Q: The target is a bacterial 8-oxo-dGTP diphosphatase: MITVTAAIVFDAAGRILVGLRPVGKRLGGLWEFPGGKLEAGETPEACLARELHEELGVDARVGAFIGESVHTYEFGTIRLVAYEAIVETGEPVPLDHERLDWVLPATLDAVNLTPADRPLLPAILAFAGART

The starting design is a 75-residue minibinder: GLSPEEQRRLRDRLAVRFEAAAKEFFAQNPHPTRRQLVRFFWAALRRLGVPPQDARHMVRVFKAAEAEHKRRLAQ

This is the structural model for those sequences.
């Protein structure tokens, strides 16, 4: 089982950042919350900050834990841990994604998310609702 | 501020300079790590004074340069 981080990033309008996985990668063509696999000795928070810099070109502060899911794919089981991330410098660009989009929390159910990301929606919606 | 036409002309000038820098980077770093790619990209945008609104355009230029570089290595 591999631990993977996911960032929940809000814009000023309360929309959440999602990224389209590149066609040539595993699960290509599905949307995800940006993040990545922990490296040896790395905390989830450090991993998420590193991955956001690498994938989006931003420096972000990792905030509250939002939730987790465990999902088994044909290629292995992942534990996905989600945190709020606050962008402190930079604007997200799709260095490692086909495309980025900002979506309202209420519309996330209609987004073609990866199977590992989708179970996070109740926790994400609860967190988004508490922000107002 | 700049008109849309002036913004496009500036963007296109910066894209030419950025593309040249990217090609030089790949010539000097044939097998760059992901971190080298990211560091180069943002340093080049800062050095050239690329406005934030043009960063997405430069991502497309950078990805095209990387693809061409990989093609040349495969030959």
């Amino acid at each position: 089982m591999i631990t993977v981080t996911a960032a929940i990033v809000f814009d000023a309008a309360g929309r959440i950042l999602v990224g389209l996985r590149p066609v040539g990668k595993r699960l290509g063509g599905l949307w995800e919350f940006p993040g990545g696999k922990l490296e040896a000795g790395e905390t989830p928070e450090a991993c998420l900050a590193r991955e956001l810099h690498e994938e989006l070109g931003v420096d972000a502060r990792v905030g509250a834990f939002i939730g987790e899911s465990v999902h088994t794919y044909e290629f292995g089981t992942i534990r996905l841990v989600a945190y709020e991330a606050i962008v402190e410098t930079g604007e997200p660009v799709p260095l490692d994604h086909e495309r980025l989009d900002w979506v309202l929390p209420a519309t996330l159910d209609a987004v073609n998310l990866t199977p590992a990301d989708r179970p996070l929606l109740p926790a994400i919606l609860a967190f988004a609702g508490a922000r107002t | 501020g700049l008109s849309p036409e002036e913004q496009r002309r500036l963007r296109d000038r910066l894209a030419v300079r950025f593309e040249a820098a990217a090609k030089e980077f790949f010539a000097q770093n044939p097998h760059p790590t992901r971190r080298q790619l990211v560091r180069f990209f943002w340093a080049a945008l800062r050095r050239l004074g690329v406005p934030p609104q043009d960063a997405r355009h430069m991502v497309r230029v950078f990805k095209a340069a990387e693809a061409e570089h990989k093609r040349r290595l495969a030959q």

A: Everything said here about structures and binding comes from computational prediction, not measurement.

Q: Tell me if R34K with A55K compromises binding.

A: No, predicted binding is about the same. Binder positions 34 and 55 lie in helices 2 and 3, and the binder has no reliable placement on the target before or after, so there are no contacts to compare. The starting design is kept.

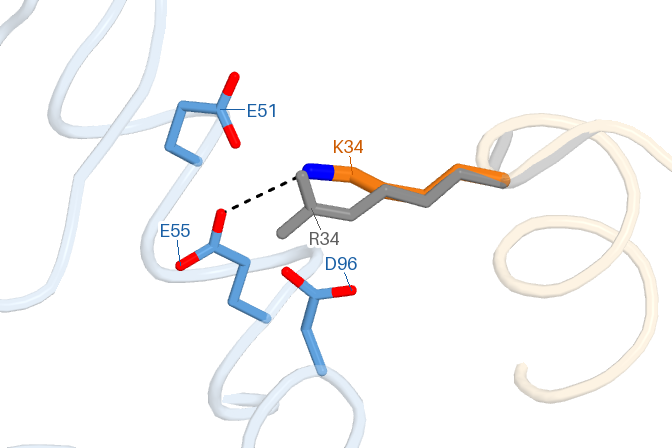
R34K near target E51, E55 and D96, with the old side chain gray, the new one orange and target residues blue. Throughout, dashed lines are the polar contacts of just the one model drawn; the discussion ignores those that don't recur across predictions.

Q: Is R56E a gain-of-affinity mutation?

A: No, predicted affinity is essentially unchanged. Reversing this charge in helix 3 leaves the binder's position just as uncertain, and the starting design remains the best so far.

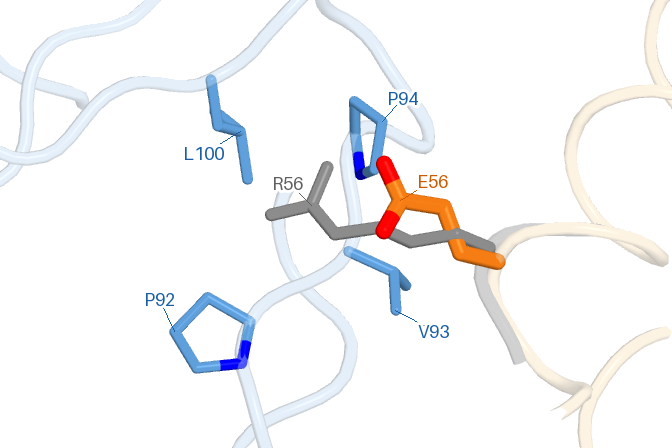
R56E beside target P92, V93 and P94.

Q: What would you expect if V38L and R56V were applied to the binder?

A: Expect much stronger binding, probably. The binder now takes up a defined position. Its L38, in helix 2, rests against target E54, E55, L95 and D96, while its V56 only grazes target V93 and P94. Leucine reaches farther than valine and may fill the site better, although the two mutations are not tested separately. Both are carried forward.

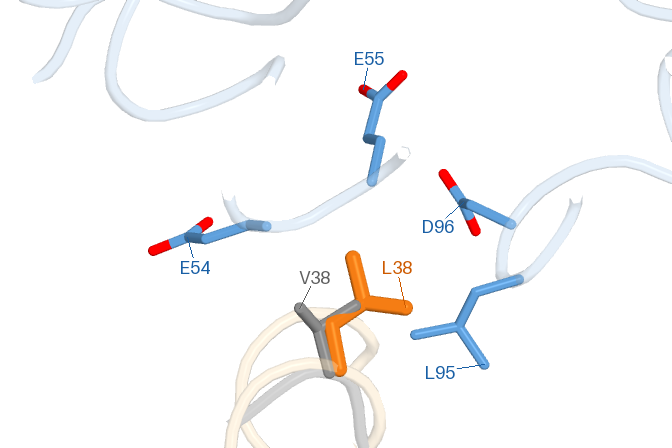
V38L among target E54, E55, L95 and D96.

Q: Is the design with R34N, L38K and W42Y predicted to strengthen or weaken binding?

A: It is predicted to weaken it greatly, and the defined position is lost. In the best design so far, binder R34 forms salt bridges with target E51, E55 and D96, and binder L38 packs alongside. Binder W42 hydrogen-bonds to the backbone of target E54 and lies against E54, L56, G57, V93 and L95. All three helix 2 residues change together, so the blame cannot be divided. None of the mutations is kept.

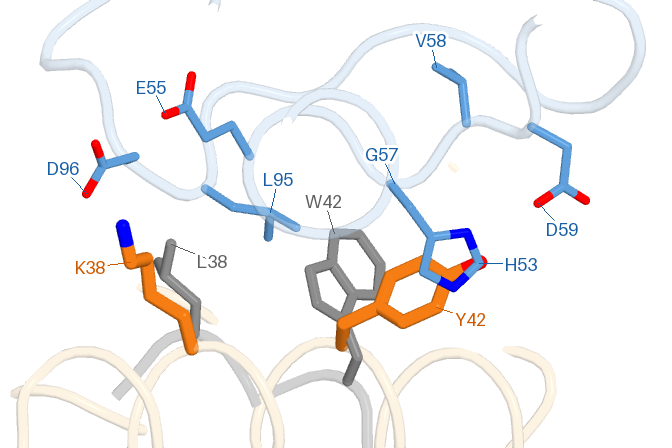
W42Y and L38K with target E55, G57, L95 and D96.

Q: Could you tell me whether E24R, R46K and V56R together improve affinity?

A: Yes, predicted affinity improves, and all three are kept. Binder positions 24, in helix 1, and 46, in helix 2, make no lasting target contact before or after. Where valine only brushed the surface, the restored R56 hydrogen-bonds to the backbone of target P92 and leans on V93. More of helix 3 also engages: binder V59 meets target V93, and binder F62 and K63 meet target L95.

That closer fit may explain the gain, though no mutation is isolated. Since the starting design also has R56, the earlier advance probably owes more to V38L.

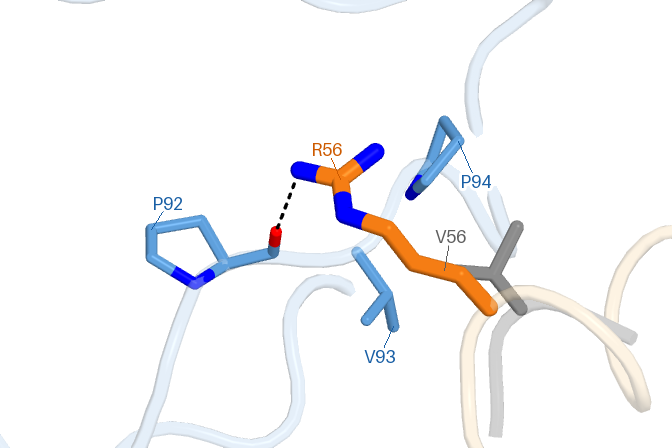
V56R beside target P92, V93 and P94.

Q: Tell me if L37R compromises binding.

A: It doesn't; it strengthens predicted binding. Leucine at this helix 2 position has no consistent contact, whereas the longer, positively charged arginine forms a salt bridge with target D96. Binder R35 loses its bridge to target E54, but the trade appears worthwhile. L37R joins the best design so far.

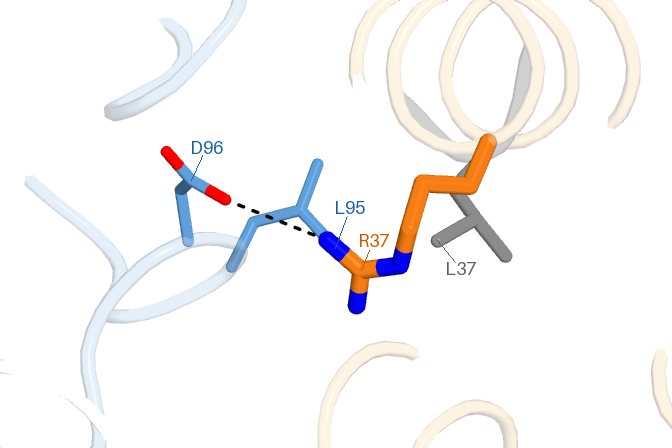
L37R with target L95 and D96.

Q: Does R37L with F41N bring a gain in affinity?

A: No, it sharply reduces predicted affinity and leaves no dependable binding position. The mutations remove binder R37, which pairs with target D96, and F41 in the same helix, which covers target L95. R37L merely restores the previous best design, which docks well, so the collapse points to F41N. A small polar amide is probably a poor partner for the target's leucine. Both are discarded.

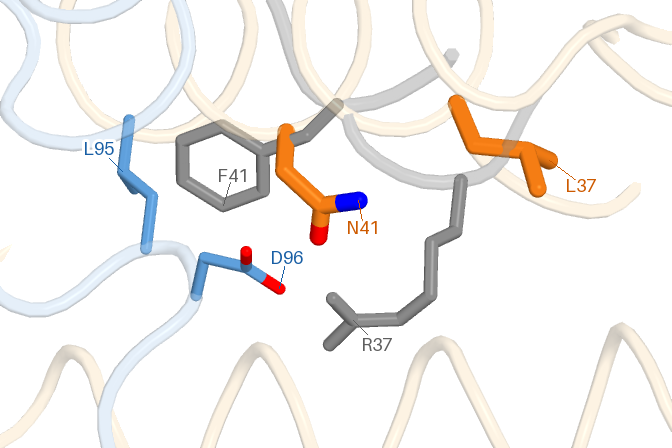
R37L and F41N near target L95 and D96.

Q: What would you expect from W42F together with R56L?

A: Expect much weaker binding, likely. Binder F42 still touches target G57 and V93, but gives up tryptophan's packing with E54 and L95, and has no ring NH to bond to the E54 backbone. Binder L56 rests on target P94 in place of arginine's hydrogen bond to P92 and contact with V93. Binder L38 also loses touch with target E55. Binder R35 regains its bridge to target E54, apparently too little to compensate, and the pair is dropped.

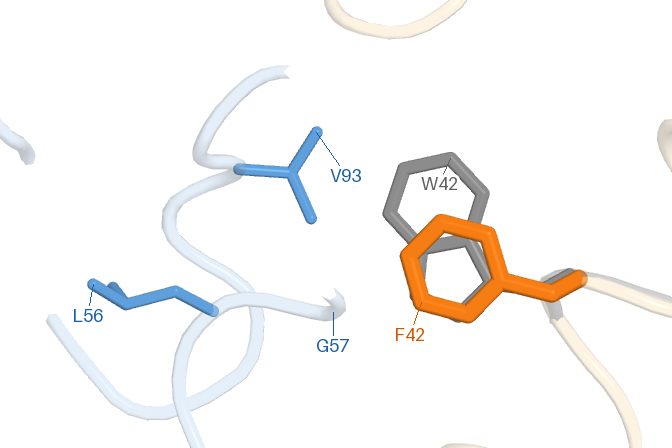
W42F with target L56, G57 and V93.

Q: Are L38Y and F62M predicted to strengthen or weaken binding?

A: They are predicted to weaken it considerably. Binder Y38 keeps leucine's contacts with target E54 and L95 but not E55 and D96, and binder M62 only skims the target L95 that phenylalanine packs against. Binder R39 and W42 both lose their hold on target E54, although binder R35 gains a bridge to it and binder R34 gains packing with target E55. The bulky tyrosine may shift helix 2, but F62M could contribute too. Neither is kept.

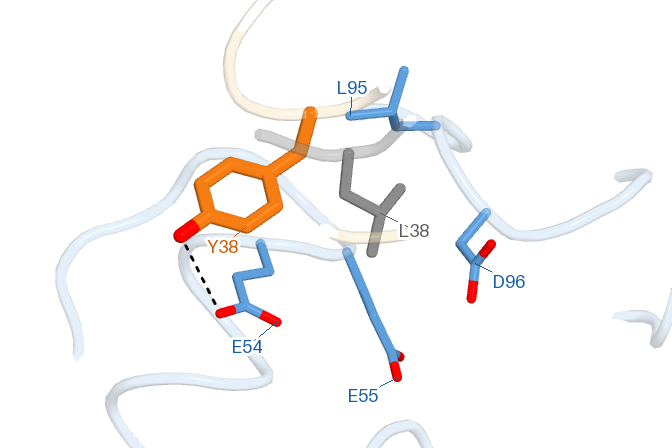
L38Y among target E54, E55, L95 and D96.

Q: Does R34Y improve this binder's affinity for the target?

A: No, predicted affinity drops steeply, and the binder can no longer be placed with confidence. Although binder R34 sits near the like charge of target K25, it bridges the acidic cluster of E51, E55 and D96. Neutral tyrosine cannot form those bridges, which suggests that positive charge here anchors the interface. R34 stays.

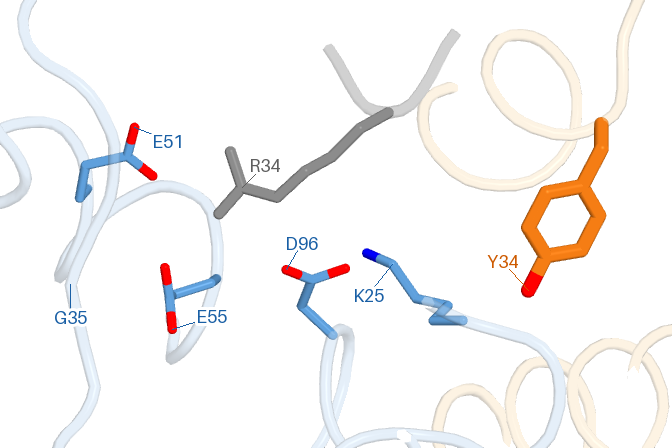
R34Y with target K25, E51, E55 and D96.

Q: Tell me if R34G with W42K compromises binding.

A: Yes, predicted binding is severely compromised, with no settled position on the target. Glycine removes binder R34's salt bridges and tends to loosen a helix. Lysine lacks the broad ring that binder W42 lays across target E54, G57, V93 and L95. Either loss might be enough, and both mutations are set aside.

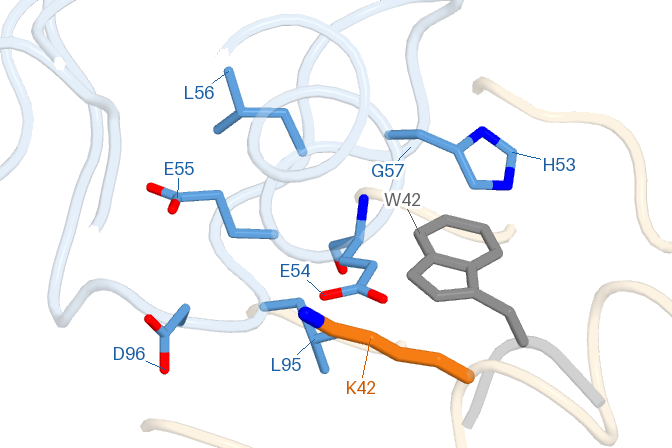
W42K near target E54, L56, G57 and L95.

Q: Is R56F with K63N a gain-of-affinity pair?

A: No, it reduces predicted affinity. Binder F56 lies against target V93 and P94 but cannot make arginine's hydrogen bond to P92. Binder K63, farther along helix 3, bonds to the backbone of target P94 and H97 and touches L95, while the shorter asparagine holds no stable contact. Binder V59 also loses target P94, though binder R35 recovers its bridge to target E54. The missing backbone bonds are a plausible cause, and the pair is not kept.

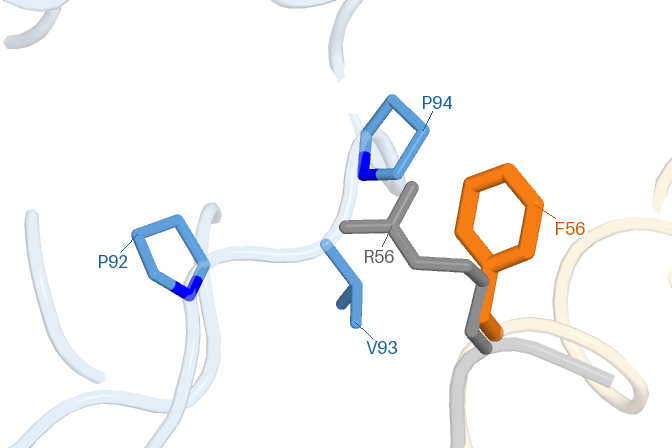
R56F beside target P92, V93 and P94.

Q: What would you expect if the binder carried R37M and F41M?

A: Expect far weaker binding, as no convincing complex emerges. Methionine has no charge to replace binder R37's bridge to target D96, and its flexible chain may cover target L95 less well than the ring of binder F41. Keeping position 41 hydrophobic is not enough in this pairing, so the best design so far stands.

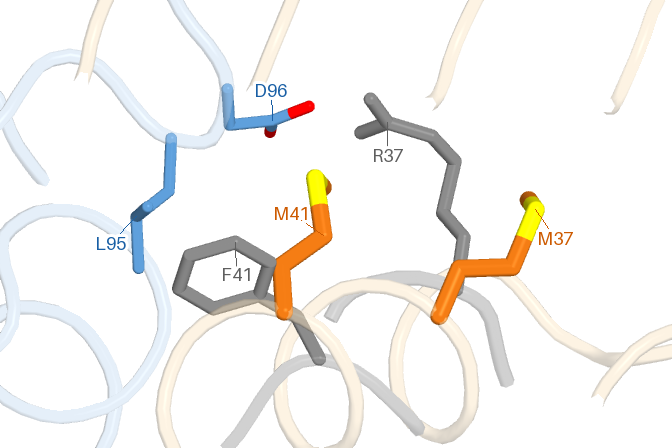
R37M and F41M near target L95 and D96.

Q: Is the design with L38D and R56L predicted to strengthen or weaken binding?

A: It is predicted to weaken it greatly, leaving the binder's position unresolved. Aspartate puts a negative charge where binder L38 nestles among target E54, E55, L95 and D96, so repulsion is likely. R56L also removes the hydrogen bond to target P92, and its share is unknown. Neither is carried forward.

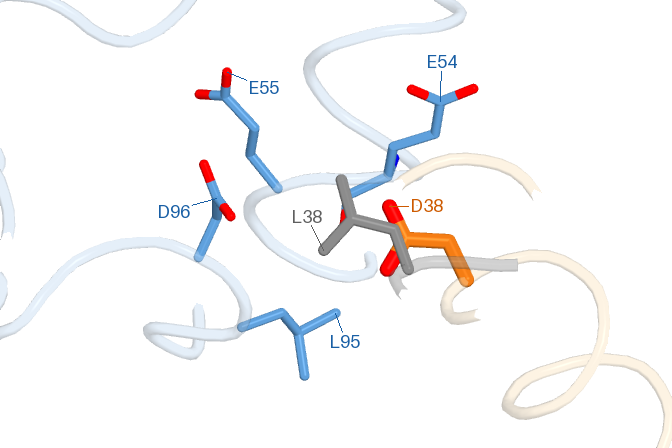
L38D among target E54, E55, L95 and D96.

Q: Could you tell me whether L38R with R56P improves affinity?

A: No, predicted affinity is about steady. Binder R38 packs against the same residues as leucine and adds salt bridges to target E51, E54, E55 and D96, despite nearby target R50. Meanwhile binder R34 loses its bridges to target E51, E55 and D96, so one arginine seems to take over from the other. Binder P56 keeps the contact with target V93 but not the bond to P92. Gains and losses may cancel, and the best design so far retains L38 and R56.

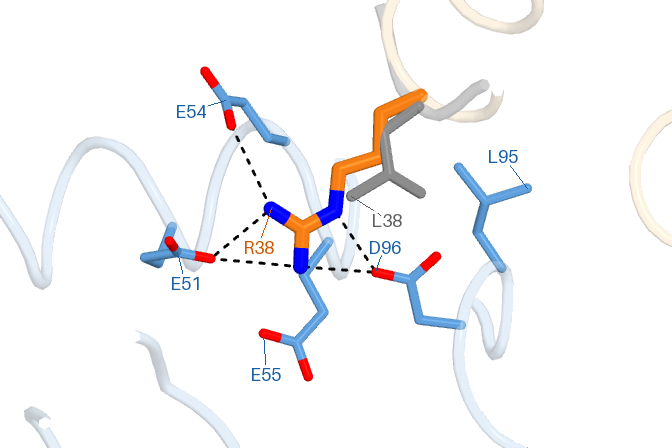
L38R with target E51, E54, E55, L95 and D96.

Q: Tell me if F41V compromises binding.

A: Yes, predicted binding is badly compromised, and the binder has no reliable placement. Valine is hydrophobic, but probably too short to cover target L95 as binder F41 does, and it is less suited to a helix. With the asparagine and methionine designs, this suggests a need for the large ring. F41 stays.

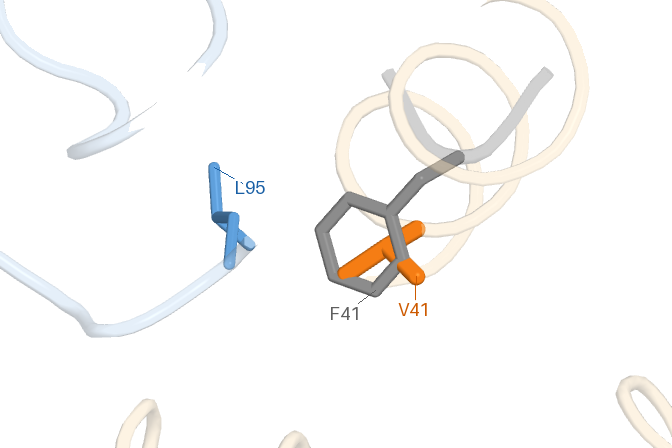
F41V beside target L95.

Q: Do Q28R and D54S bring a gain in affinity?

A: Yes, predicted affinity improves, and both are kept. Neither binder position 28, in helix 1, nor 54, in helix 3, has a persistent target contact before or after, so their own contacts do not explain it. Elsewhere, binder R35 regains its salt bridge to target E54. Both mutations make the binder more positive, which may suit this acidic site.

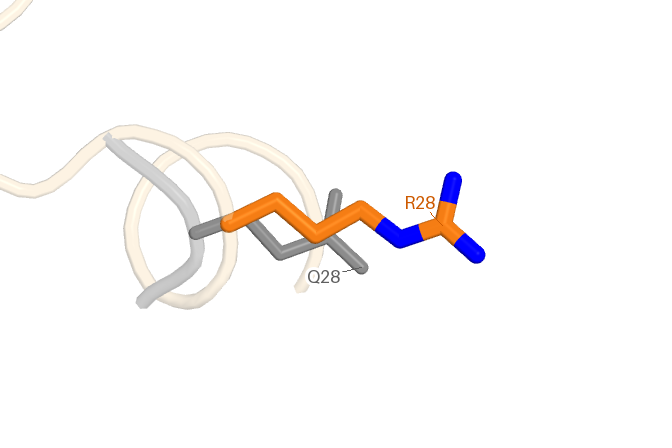
Q28R on the binder, with no target residue close enough to be drawn.

Q: Which design is best overall?

A: The one carrying E24R, Q28R, L37R, V38L, R46K and D54S. It has a confidently modelled interface and is predicted to bind far better than the start. Its sequence is: GLSPEEQRRLRDRLAVRFEAAAKRFFARNPHPTRRQRLRFFWAALKRLGVPPQSARHMVRVFKAAEAEHKRRLAQ

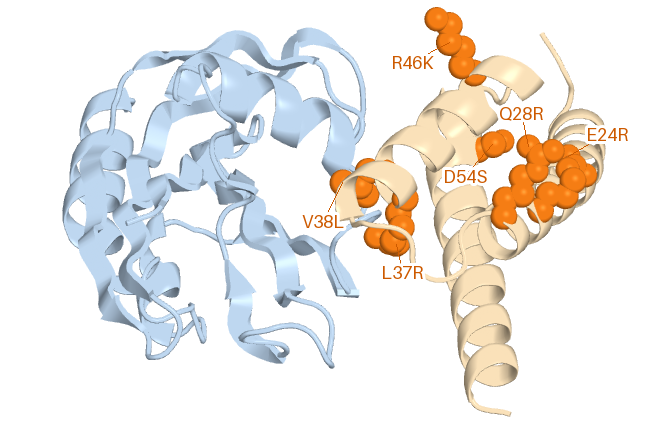
The whole final complex, with the target pale blue, the binder pale orange and side chains that differ from the start as orange spheres.

Q: What does this target want from a binder?

A: The predictions favor arginines along helix 2, facing the target's acidic residues. Binder R34 pairs with target E51, E55 and D96, binder R37 with target D96, binder R35 with target E39 and E54, and binder R39 with target E54. Beside those charges they favor close packing: leucine at binder position 38, phenylalanine at 41 over target L95, and tryptophan at 42 for both its broad ring and its backbone hydrogen bond. Arginine at 38 is tolerated alongside R56P, without a net gain.

On helix 3, they favor hydrophobic V59 and F62 against the target's V93 to L95 stretch, with the long donors R56 and K63 reaching the target backbone. Extra positive charge away from the interface may also help.

They argue against tyrosine at binder position 34 and small side chains at 41. Less certainly, because these mutations come in combinations, they also disfavor replacing W42, shortening K63, or putting aspartate, lysine or tyrosine at 38.